The target is a MarR family transcriptional regulator from Pseudomonadota.

Target sequence: MLRVVARRYDEQLAQAGLKGTQYSLLSHLVVSSPVQPSLLAADMGLDASTLTRNLAVLADQGWVQMVPGDDGRSRRVLITDAGRAKRAEGLPYWKAAQQSLNQRLGEPDVAALHALLDRGFARLADDTPALAE

Starting minibinder: MRRLRRALRRERRRLAEYGPMLFVPPDYDDDGDDAGRAAFRRARRRVRFLDFLLDRLIDAVDAA

In silico complex, binder last:
């Protein structure tokens, strides 16, 4: 199922020169940068090797870079100005893909799905530390 | 059961790689305002809960 959804995002985001996975990774970095790679991987639920490969592609484009941490001991991933601009370029295409999916699914059903996920999270988060983070 | 387990693991990886952008509302604005960041974080909670459910399903398949 997510393969079909992913294709819709990839088709739209290709117009900004992005894959959906790249747009998502840049979006995490807009919120969290600068961030340790291990913490970013944990936050995303990705294994370290997948994140490393995905970050390498973004770094080759100049969208991210590795910088020294505030104590000089650990390196952090920083989104660059070019990365922020590329992510902003992708936003309208992401919106188009999201609107297309929501129209196909039906806006009331999408809202009901989101409410169910929110309620499920709230009910279990106090007993499930992995969810609470 | 091997095919089901692999399929669940593939779906879980796609969920992680596409992340919160799967669940933000289409009217969210990410120009750095508080509403956009809040929508992203709410979408991240939706992802975390769905990932939790997928993990439970993988465990159930592994126990069978």
């Amino acid at each position: 199922m997510l393969r079909v959804v992913a294709r819709r995002y990839d088709e739209q985001l290709a117009q900004a020169g992005l894959k959906g996975t790249q747009y998502s990774l840049l979006s995490h970095l807009v919120v969290s940068s600068p961030v340790q790679p291990s913490l970013l991987a944990a936050d995303m639920g990705l294994d370290a090797s997948t994140l490393t490969r995905n970050l390498a592609v973004l770094a080759d484009q100049g969208w991210v870079q590795m910088v020294p941490g505030d104590d000089g001991r650990s390196r952090r991933v920083l989104i660059t100005d070019a990365g922020r601009a590329k992510r902003a370029e992708g936003l309208p295409y992401w919106k188009a893909a999201q609107q297309s999916l929501n129209q196909r699914l039906g806006e009331p059903d999408v809202a009901a799905l989101h409410a169910l996920l929110d309620r499920g999270f709230a009910r279990l988060a106090d007993d499930t530390p992995a969810l609470a983070e | 059961m091997r095919r089901l387990r692999r399929a669940l693991r593939r779906e879980r990886r796609r969920l992680a790689e596409y992340g919160p952008m799967l669940f933000v509302p289409p009217d969210y604005d990410d120009d750095g305002d508080d509403a956009g960041r809040a929508a992203f974080r709410r979408a991240r909670r939706r992802v975390r809960f769905l990932d939790f459910l997928l993990d439970r399903l993988i465990d159930a398949v592994d126990a069978a």

All structures and binding outcomes here are computed, not measured, and rest on how a model scores the interface.

## Mutant 1: E17S

The starting design is the first template. In its first helix, Glu17 packs against target Thr21 and makes a backbone hydrogen bond to target Ser24. With E17S, predicted binding is about the same, and the template stays. Serine loses the packing but keeps the backbone bond, which may matter more at this stage.

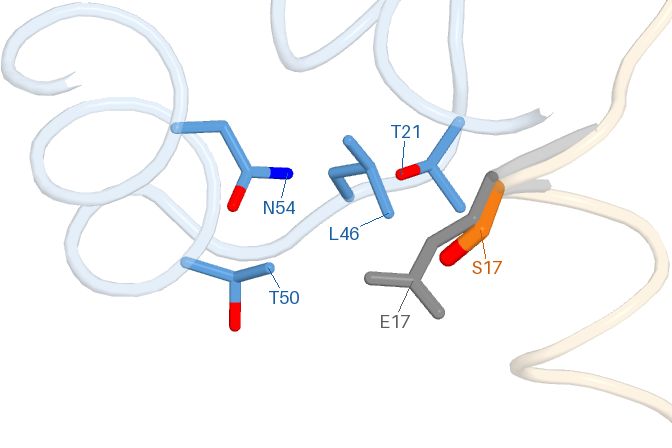
E17S near target Thr21 and Asn54, with the old side chain gray, the new one orange and target residues blue. Here and below, any dashes link polar atoms that lie close in one sampled model; the discussion ignores those that don't recur across predictions.

## Mutant 2: M21Y, R44H, R48H

Binder loop residue Met21 lies against target Tyr23, Ser24, Ser27 and Trp94. In the second helix, Arg44 forms a salt bridge with target Asp43, and Arg48 bonds to the backbone of target Ala130. The mutant is predicted to bind worse. It has no reliable modelled pose, so crowding by tyrosine and loss of positive charge are only possible explanations.

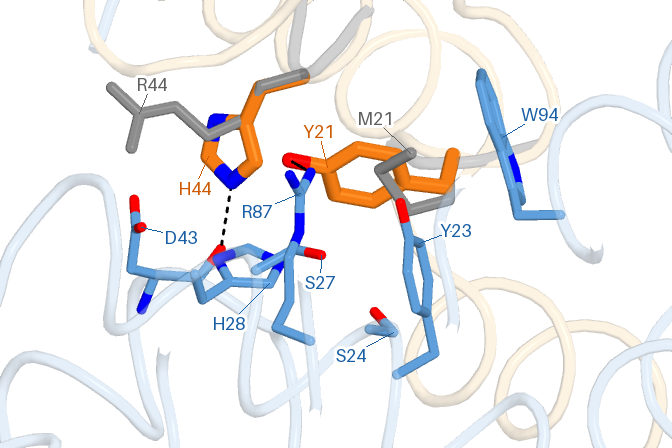
M21Y and R44H with target Tyr23, Ser27, Asp43 and Trp94.

## Mutant 3: P25D, R48K, F49L

Binder Pro25 grazes target Trp94, Arg48 reaches the Ala130 backbone, and Phe49 covers target Leu117, Gly120, Phe121, Leu124 and Leu131. This mutant is superior by the score and becomes the template.

Leu49 keeps the first three of those partners, and binder Leu50 now meets target Leu117. Asp25 and Lys48 make only glancing contacts. The smaller leucine may let the helix settle differently, but the edits are not tested separately.

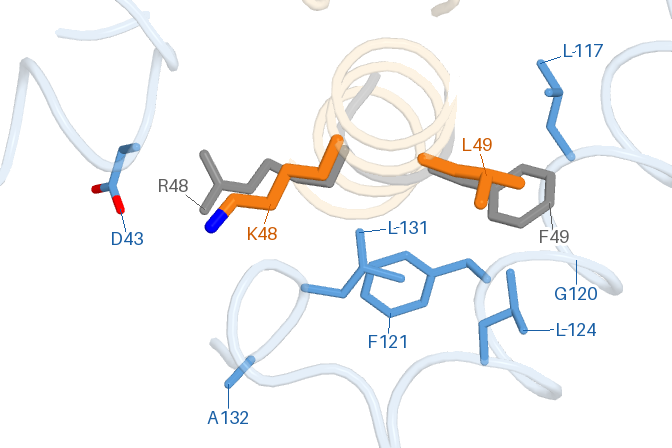
F49L and R48K with target Asp43, Leu117, Gly120 and Phe121.

## Mutant 4: M21I, D30P

Binder Met21 packs against target Tyr23, Ser27 and Trp94, while Asp30 pairs with target Arg87 and touches Leu91. Tighter binding is predicted, and both edits enter the template.

Ile21 contacts target Gly20, Tyr23, Ser24 and Trp94. Pro30 gives up the salt bridge and rests on target Val30 and Arg87. Both new residues are less flexible than the old ones and may help the loop hold its shape.

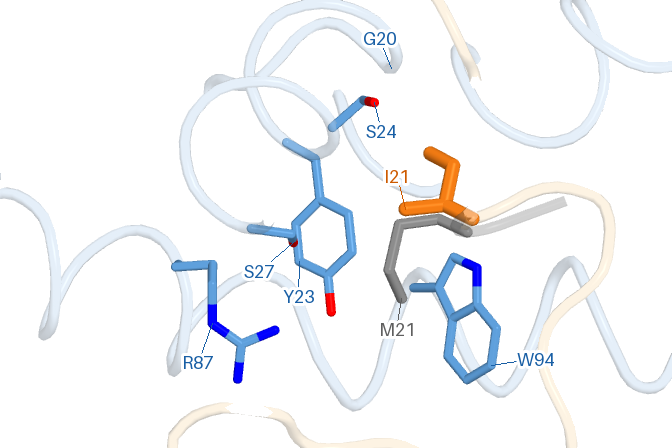
M21I among target Gly20, Tyr23, Ser24 and Trp94.

## Mutant 5: P26D

Pro26, in the binder's loop, has no lasting contact with the target. The mutant is predicted to bind better and becomes the template.

Asp26 has no steady partner either, but binder Pro20 gains target Ser24 and Met44, and Ile21 gains target Tyr9, while a few other contacts lapse. The benefit seems indirect, perhaps because removing the proline ring lets the loop reseat.

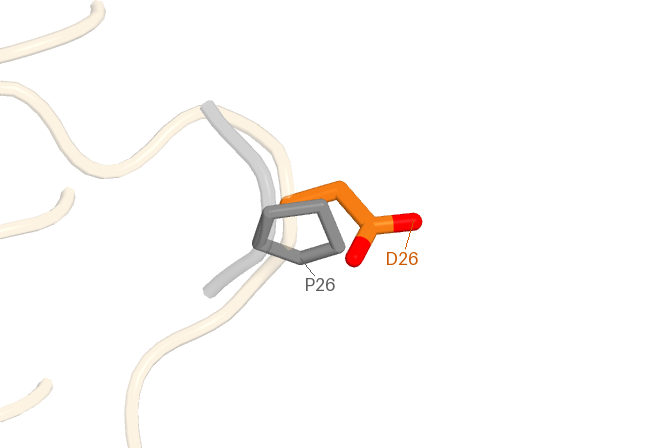
P26D, with no target residue close enough to be drawn.

## Mutant 6: E17L, L22I, L50V

Binder Glu17 now packs against target Thr21 and Leu46 and hydrogen-bonds to Asn54. Leu22 touches target Tyr9, and Leu50 touches target Leu117. Predicted binding is much weaker, so the template stands.

Leu17 retains the packing but cannot bond to Asn54. Ile22 adds target Val5 and a backbone bond to Gln98, and Val50 still reaches Leu117. The lost polar contact is one plausible cost.

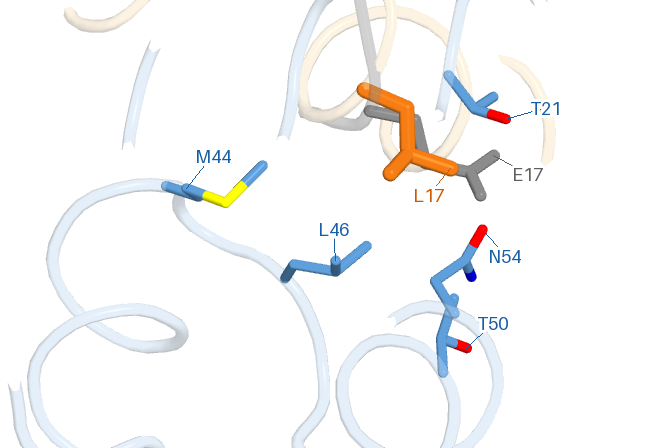
E17L beside target Thr21, Leu46 and Asn54.

## Mutant 7: Y18Q, Y28I, R45L

Binder Tyr18 lies on target Ala6, Gly20 and Thr21 and hydrogen-bonds to Asp10. Tyr28 contacts target Trp94, and Arg45 contacts target Phe121. By the score, the mutant is far inferior.

Gln18 keeps only Gly20, Ile28 hardly reaches Trp94, and Leu45 stays on Phe121. Losing both rings probably matters, especially at position 18, where tyrosine supplies a broad face and a hydroxyl together.

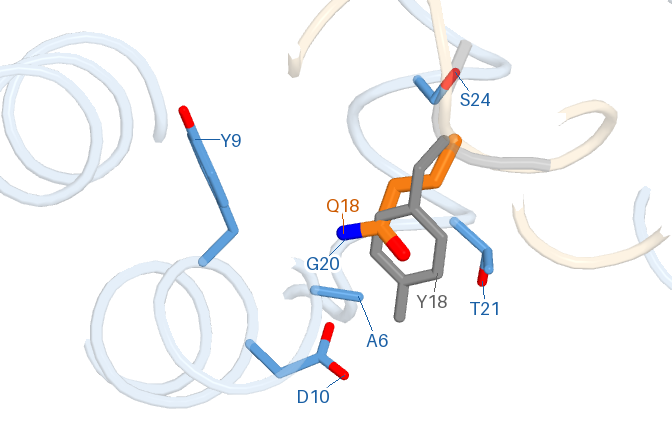
Y18Q near target Ala6, Asp10, Gly20 and Thr21.

## Mutant 8: E17L, R42K, R46F

Binder Glu17 bonds to target Asn54, and Arg42 brushes target Asp118. Arg46 forms a salt bridge with that aspartate, hydrogen-bonds to His114 and packs against Leu117. The model predicts much worse binding.

Phe46 preserves the packing but neither polar interaction, and Leu17 loses Asn54. Lys42 picks up a salt bridge to Asp118, which apparently does not make up for these losses.

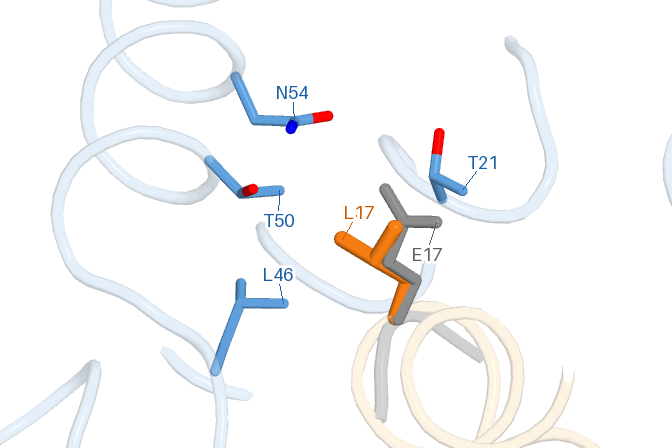
E17L with target Thr21, Leu46, Thr50 and Asn54.

## Mutant 9: E17L, L22I

These edits replace binder Glu17, the partner of target Asn54, and Leu22, which rests on target Tyr9, while leaving Leu50 intact. The pair is predicted to bind more weakly than the template.

As in mutant 6, the Asn54 bond disappears and Ile22 gains target Val5. The decline is smaller here, suggesting that L50V adds a penalty, perhaps because the shorter valine fits less snugly against target Leu117.

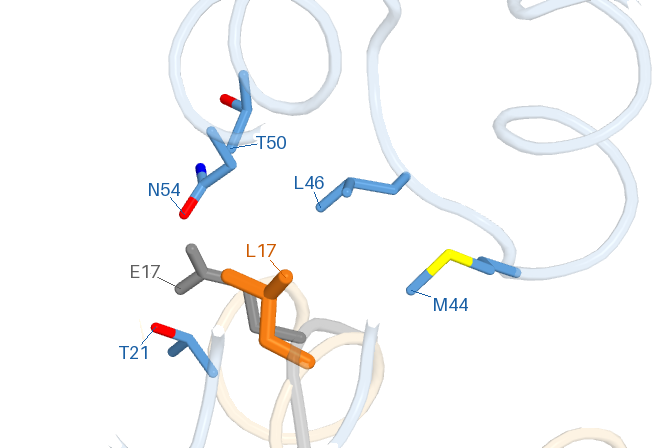
E17L near target Thr21, Met44, Leu46 and Asn54.

## Mutant 10: D31T, R45Q, R46Y

Binder Asp31 touches target Val30 and pairs with Arg84. Arg45 lies on target Phe121, and Arg46 engages target His114, Leu117 and Asp118. The result is far inferior by the score.

Packing largely survives, and Tyr46 even hydrogen-bonds to Asp118. However, the salt bridges to Arg84 and Asp118 are both gone, suggesting that neutral polar groups replace these charges poorly.

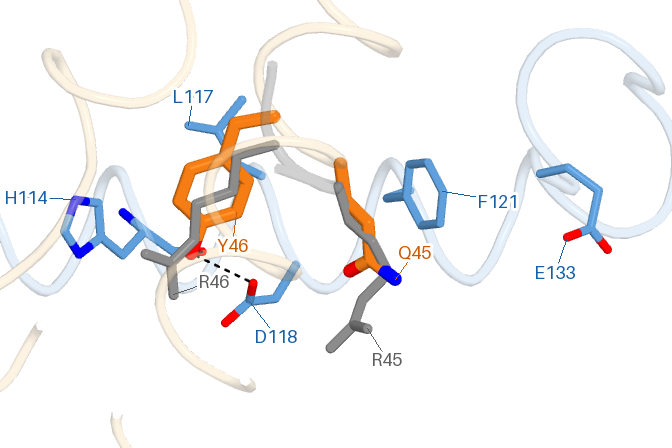
R46Y and R45Q with target His114, Leu117, Asp118 and Phe121.

## Mutant 11: V24A, Y28F

Binder Val24 packs against target Trp94 and Gln98, and Tyr28 also meets Trp94. Predicted binding is essentially unchanged, and the template is kept.

Both new residues still contact Trp94, and Ala24 makes a backbone bond to Gln98. The hydroxyl of Tyr28 therefore looks dispensable, at least in this pairing.

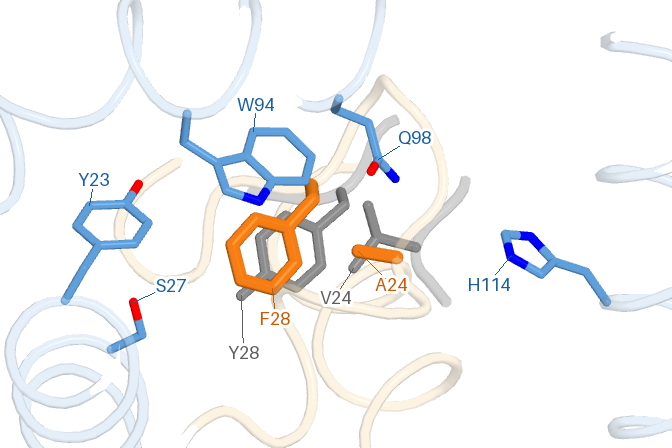
V24A and Y28F beside target Trp94 and Gln98.

## Mutant 12: R14E, E17L, V24A

Binder Arg14 packs against target Leu2 and Arg3, close to the latter's like charge. Glu17 bonds to target Asn54, and Val24 touches target Trp94 and Gln98. The mutant is predicted to bind far more weakly.

Glu14 forms a salt bridge with Arg3, but Leu17 loses Asn54 and Ala24 no longer packs on Gln98. An attractive new charge pair does not guarantee a gain, although its own effect cannot be separated here.

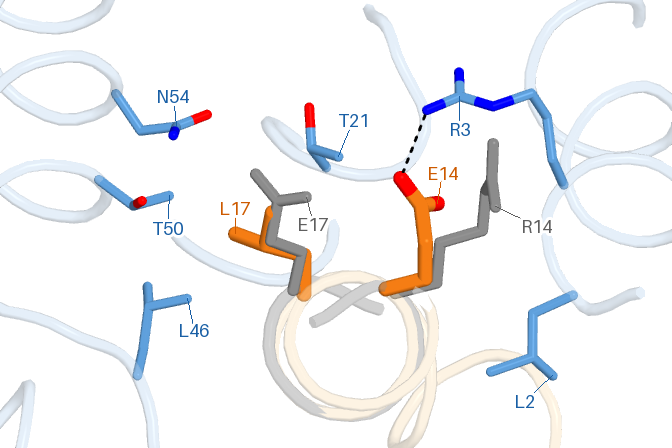
E17L and R14E with target Leu2, Arg3, Thr21 and Asn54.

## Mutant 13: R13M, R14A, E17H

Binder Arg13 skims target Leu46, Asp47 and Thr50, Arg14 lies on target Leu2 and Arg3, and Glu17 reaches target Asn54. Much worse binding is predicted.

Met13 remains marginal, Ala14 keeps only Leu2, and His17, though polar, fails to bond to Asn54. That missing bond may contribute, as may the reduced packing at position 14.

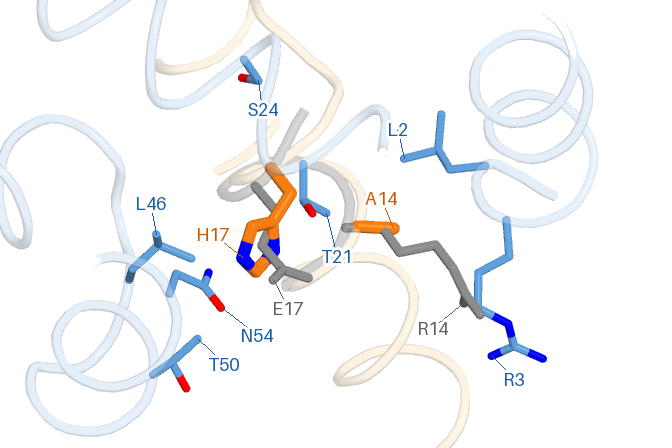
E17H and R14A with target Leu2, Arg3, Thr21 and Asn54.

## Mutant 14: R14A, P20V, Y28G

Binder Arg14 contacts target Leu2 and Arg3, Pro20 sits against target Ser24, His28 and Met44, and Tyr28 against target Trp94. The score rates this mutant inferior.

Ala14 retains only Leu2, Val20 only His28, and Gly28 scarcely meets Trp94. All three sites lose packing, and exchanging a proline and introducing a glycine may also loosen the loop.

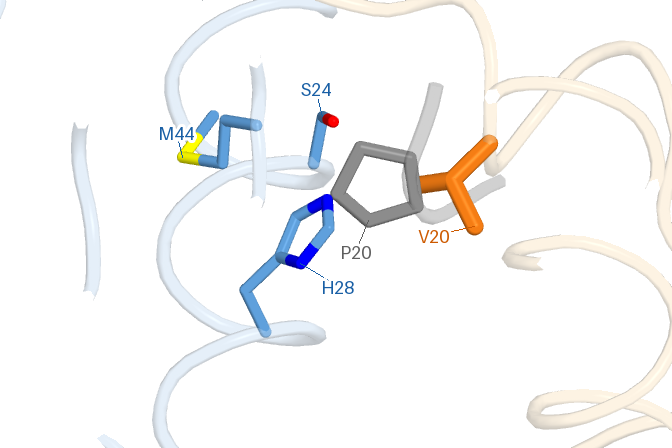
P20V near target Ser24, His28 and Met44.

## Mutant 15: L22I, V24A

In the binder's loop, Leu22 rests on target Tyr9, and Val24 on target Trp94 and Gln98. Together the edits are predicted to weaken binding.

Ile22 adds target Val5, and both new residues make backbone bonds to Gln98, so their contacts do not explain the decline. L22I is inferior in every combination tried, hinting that branching next to the backbone suits this position poorly.

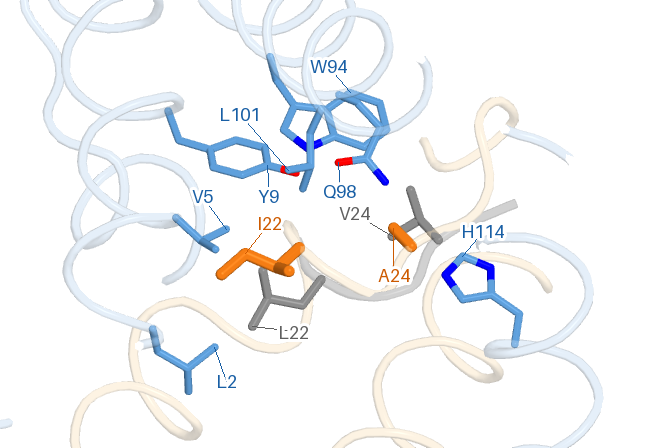
L22I and V24A with target Val5, Tyr9, Trp94 and Gln98.

## Mutant 16: L15E, R45K, F52M

Binder Leu15 touches target Leu2, Arg45 touches target Phe121, and Phe52 lies on target Thr128 and Leu131. This combination is predicted to bind far worse.

Glu15 and Lys45 keep the same partners, while Met52 shifts to target Leu124 and Leu131. Placing a charge against nonpolar Leu2 could be costly, as could trading a rigid ring for a flexible chain.

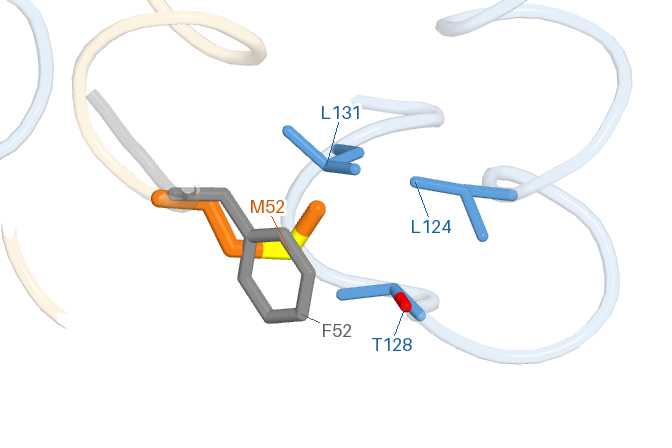
F52M beside target Leu124, Thr128 and Leu131.

## Mutant 17: R10S, V24A

Binder Arg10 has no steady partner on the target, whereas Val24 contacts target Trp94 and Gln98. The mutant is inferior by the score.

Ser10 likewise has no lasting contact, and Ala24 keeps only Trp94. Since V24A is tolerated in mutant 11, the contacts give no clear explanation. Serine may make the first helix less stable.

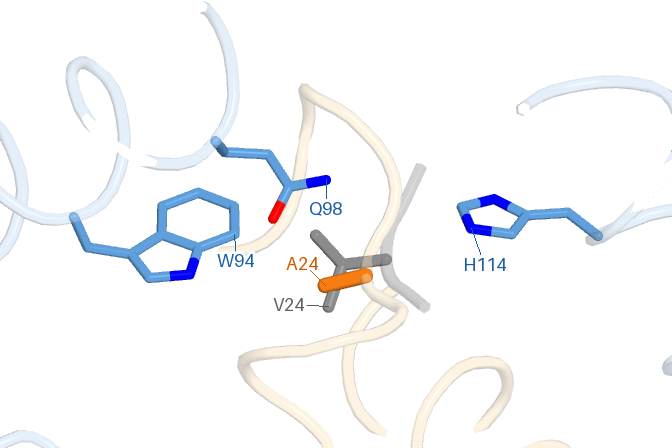
V24A near target Trp94, Gln98 and His114.

## What the target wants

The best design is mutant 5, which carries M21I, P25D, P26D, D30P, R48K and F49L. It is predicted to bind far better than the starting design, with a confidently modelled interface.

Final sequence: MRRLRRALRRERRRLAEYGPILFVDDDYDPDGDDAGRAAFRRARRRVKLLDFLLDRLIDAVDAA

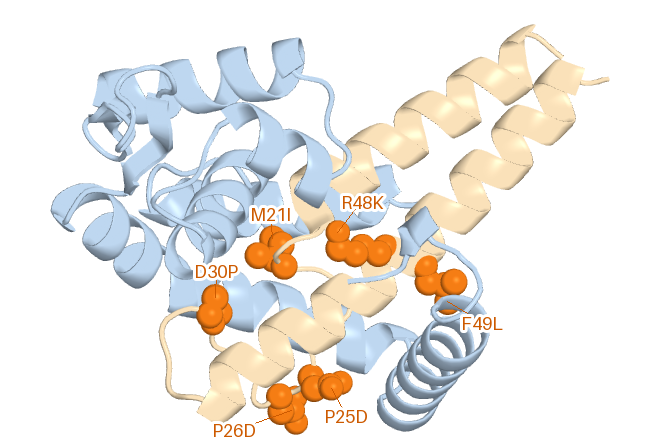
The final complex, with the target pale blue, the binder pale orange and side chains that differ from the start as orange spheres.

Most edits are tested in groups, so these preferences are inferences. On the binder's first helix, the predictions favor nonpolar Leu15 against target Leu2, and Tyr18 for both its ring and its bond to target Asp10. Glu17 is worth keeping once it reaches target Asn54, although serine is tolerated in the starting design.

In the loop, they favor Pro20, Ile21 and Leu22 for nonpolar packing, and an aromatic ring at position 28 against target Trp94. Asp25 bonds to target His114 in the final model, and Asp31 pairs with target Arg84. Aspartate is preferred to proline at position 26 despite lacking a steady contact.

On the second helix, they favor Leu49, Leu50 and Phe52 along the target's largely nonpolar surface from Leu117 to Leu131. Positive charges flank this patch, with Arg44 and Lys48 facing target Asp43, and Arg46 facing target Asp118.

The predictions argue against replacing Arg46 with an aromatic residue, stripping the rings from positions 18 and 28, shortening Leu50, or giving up an established polar contact for packing alone.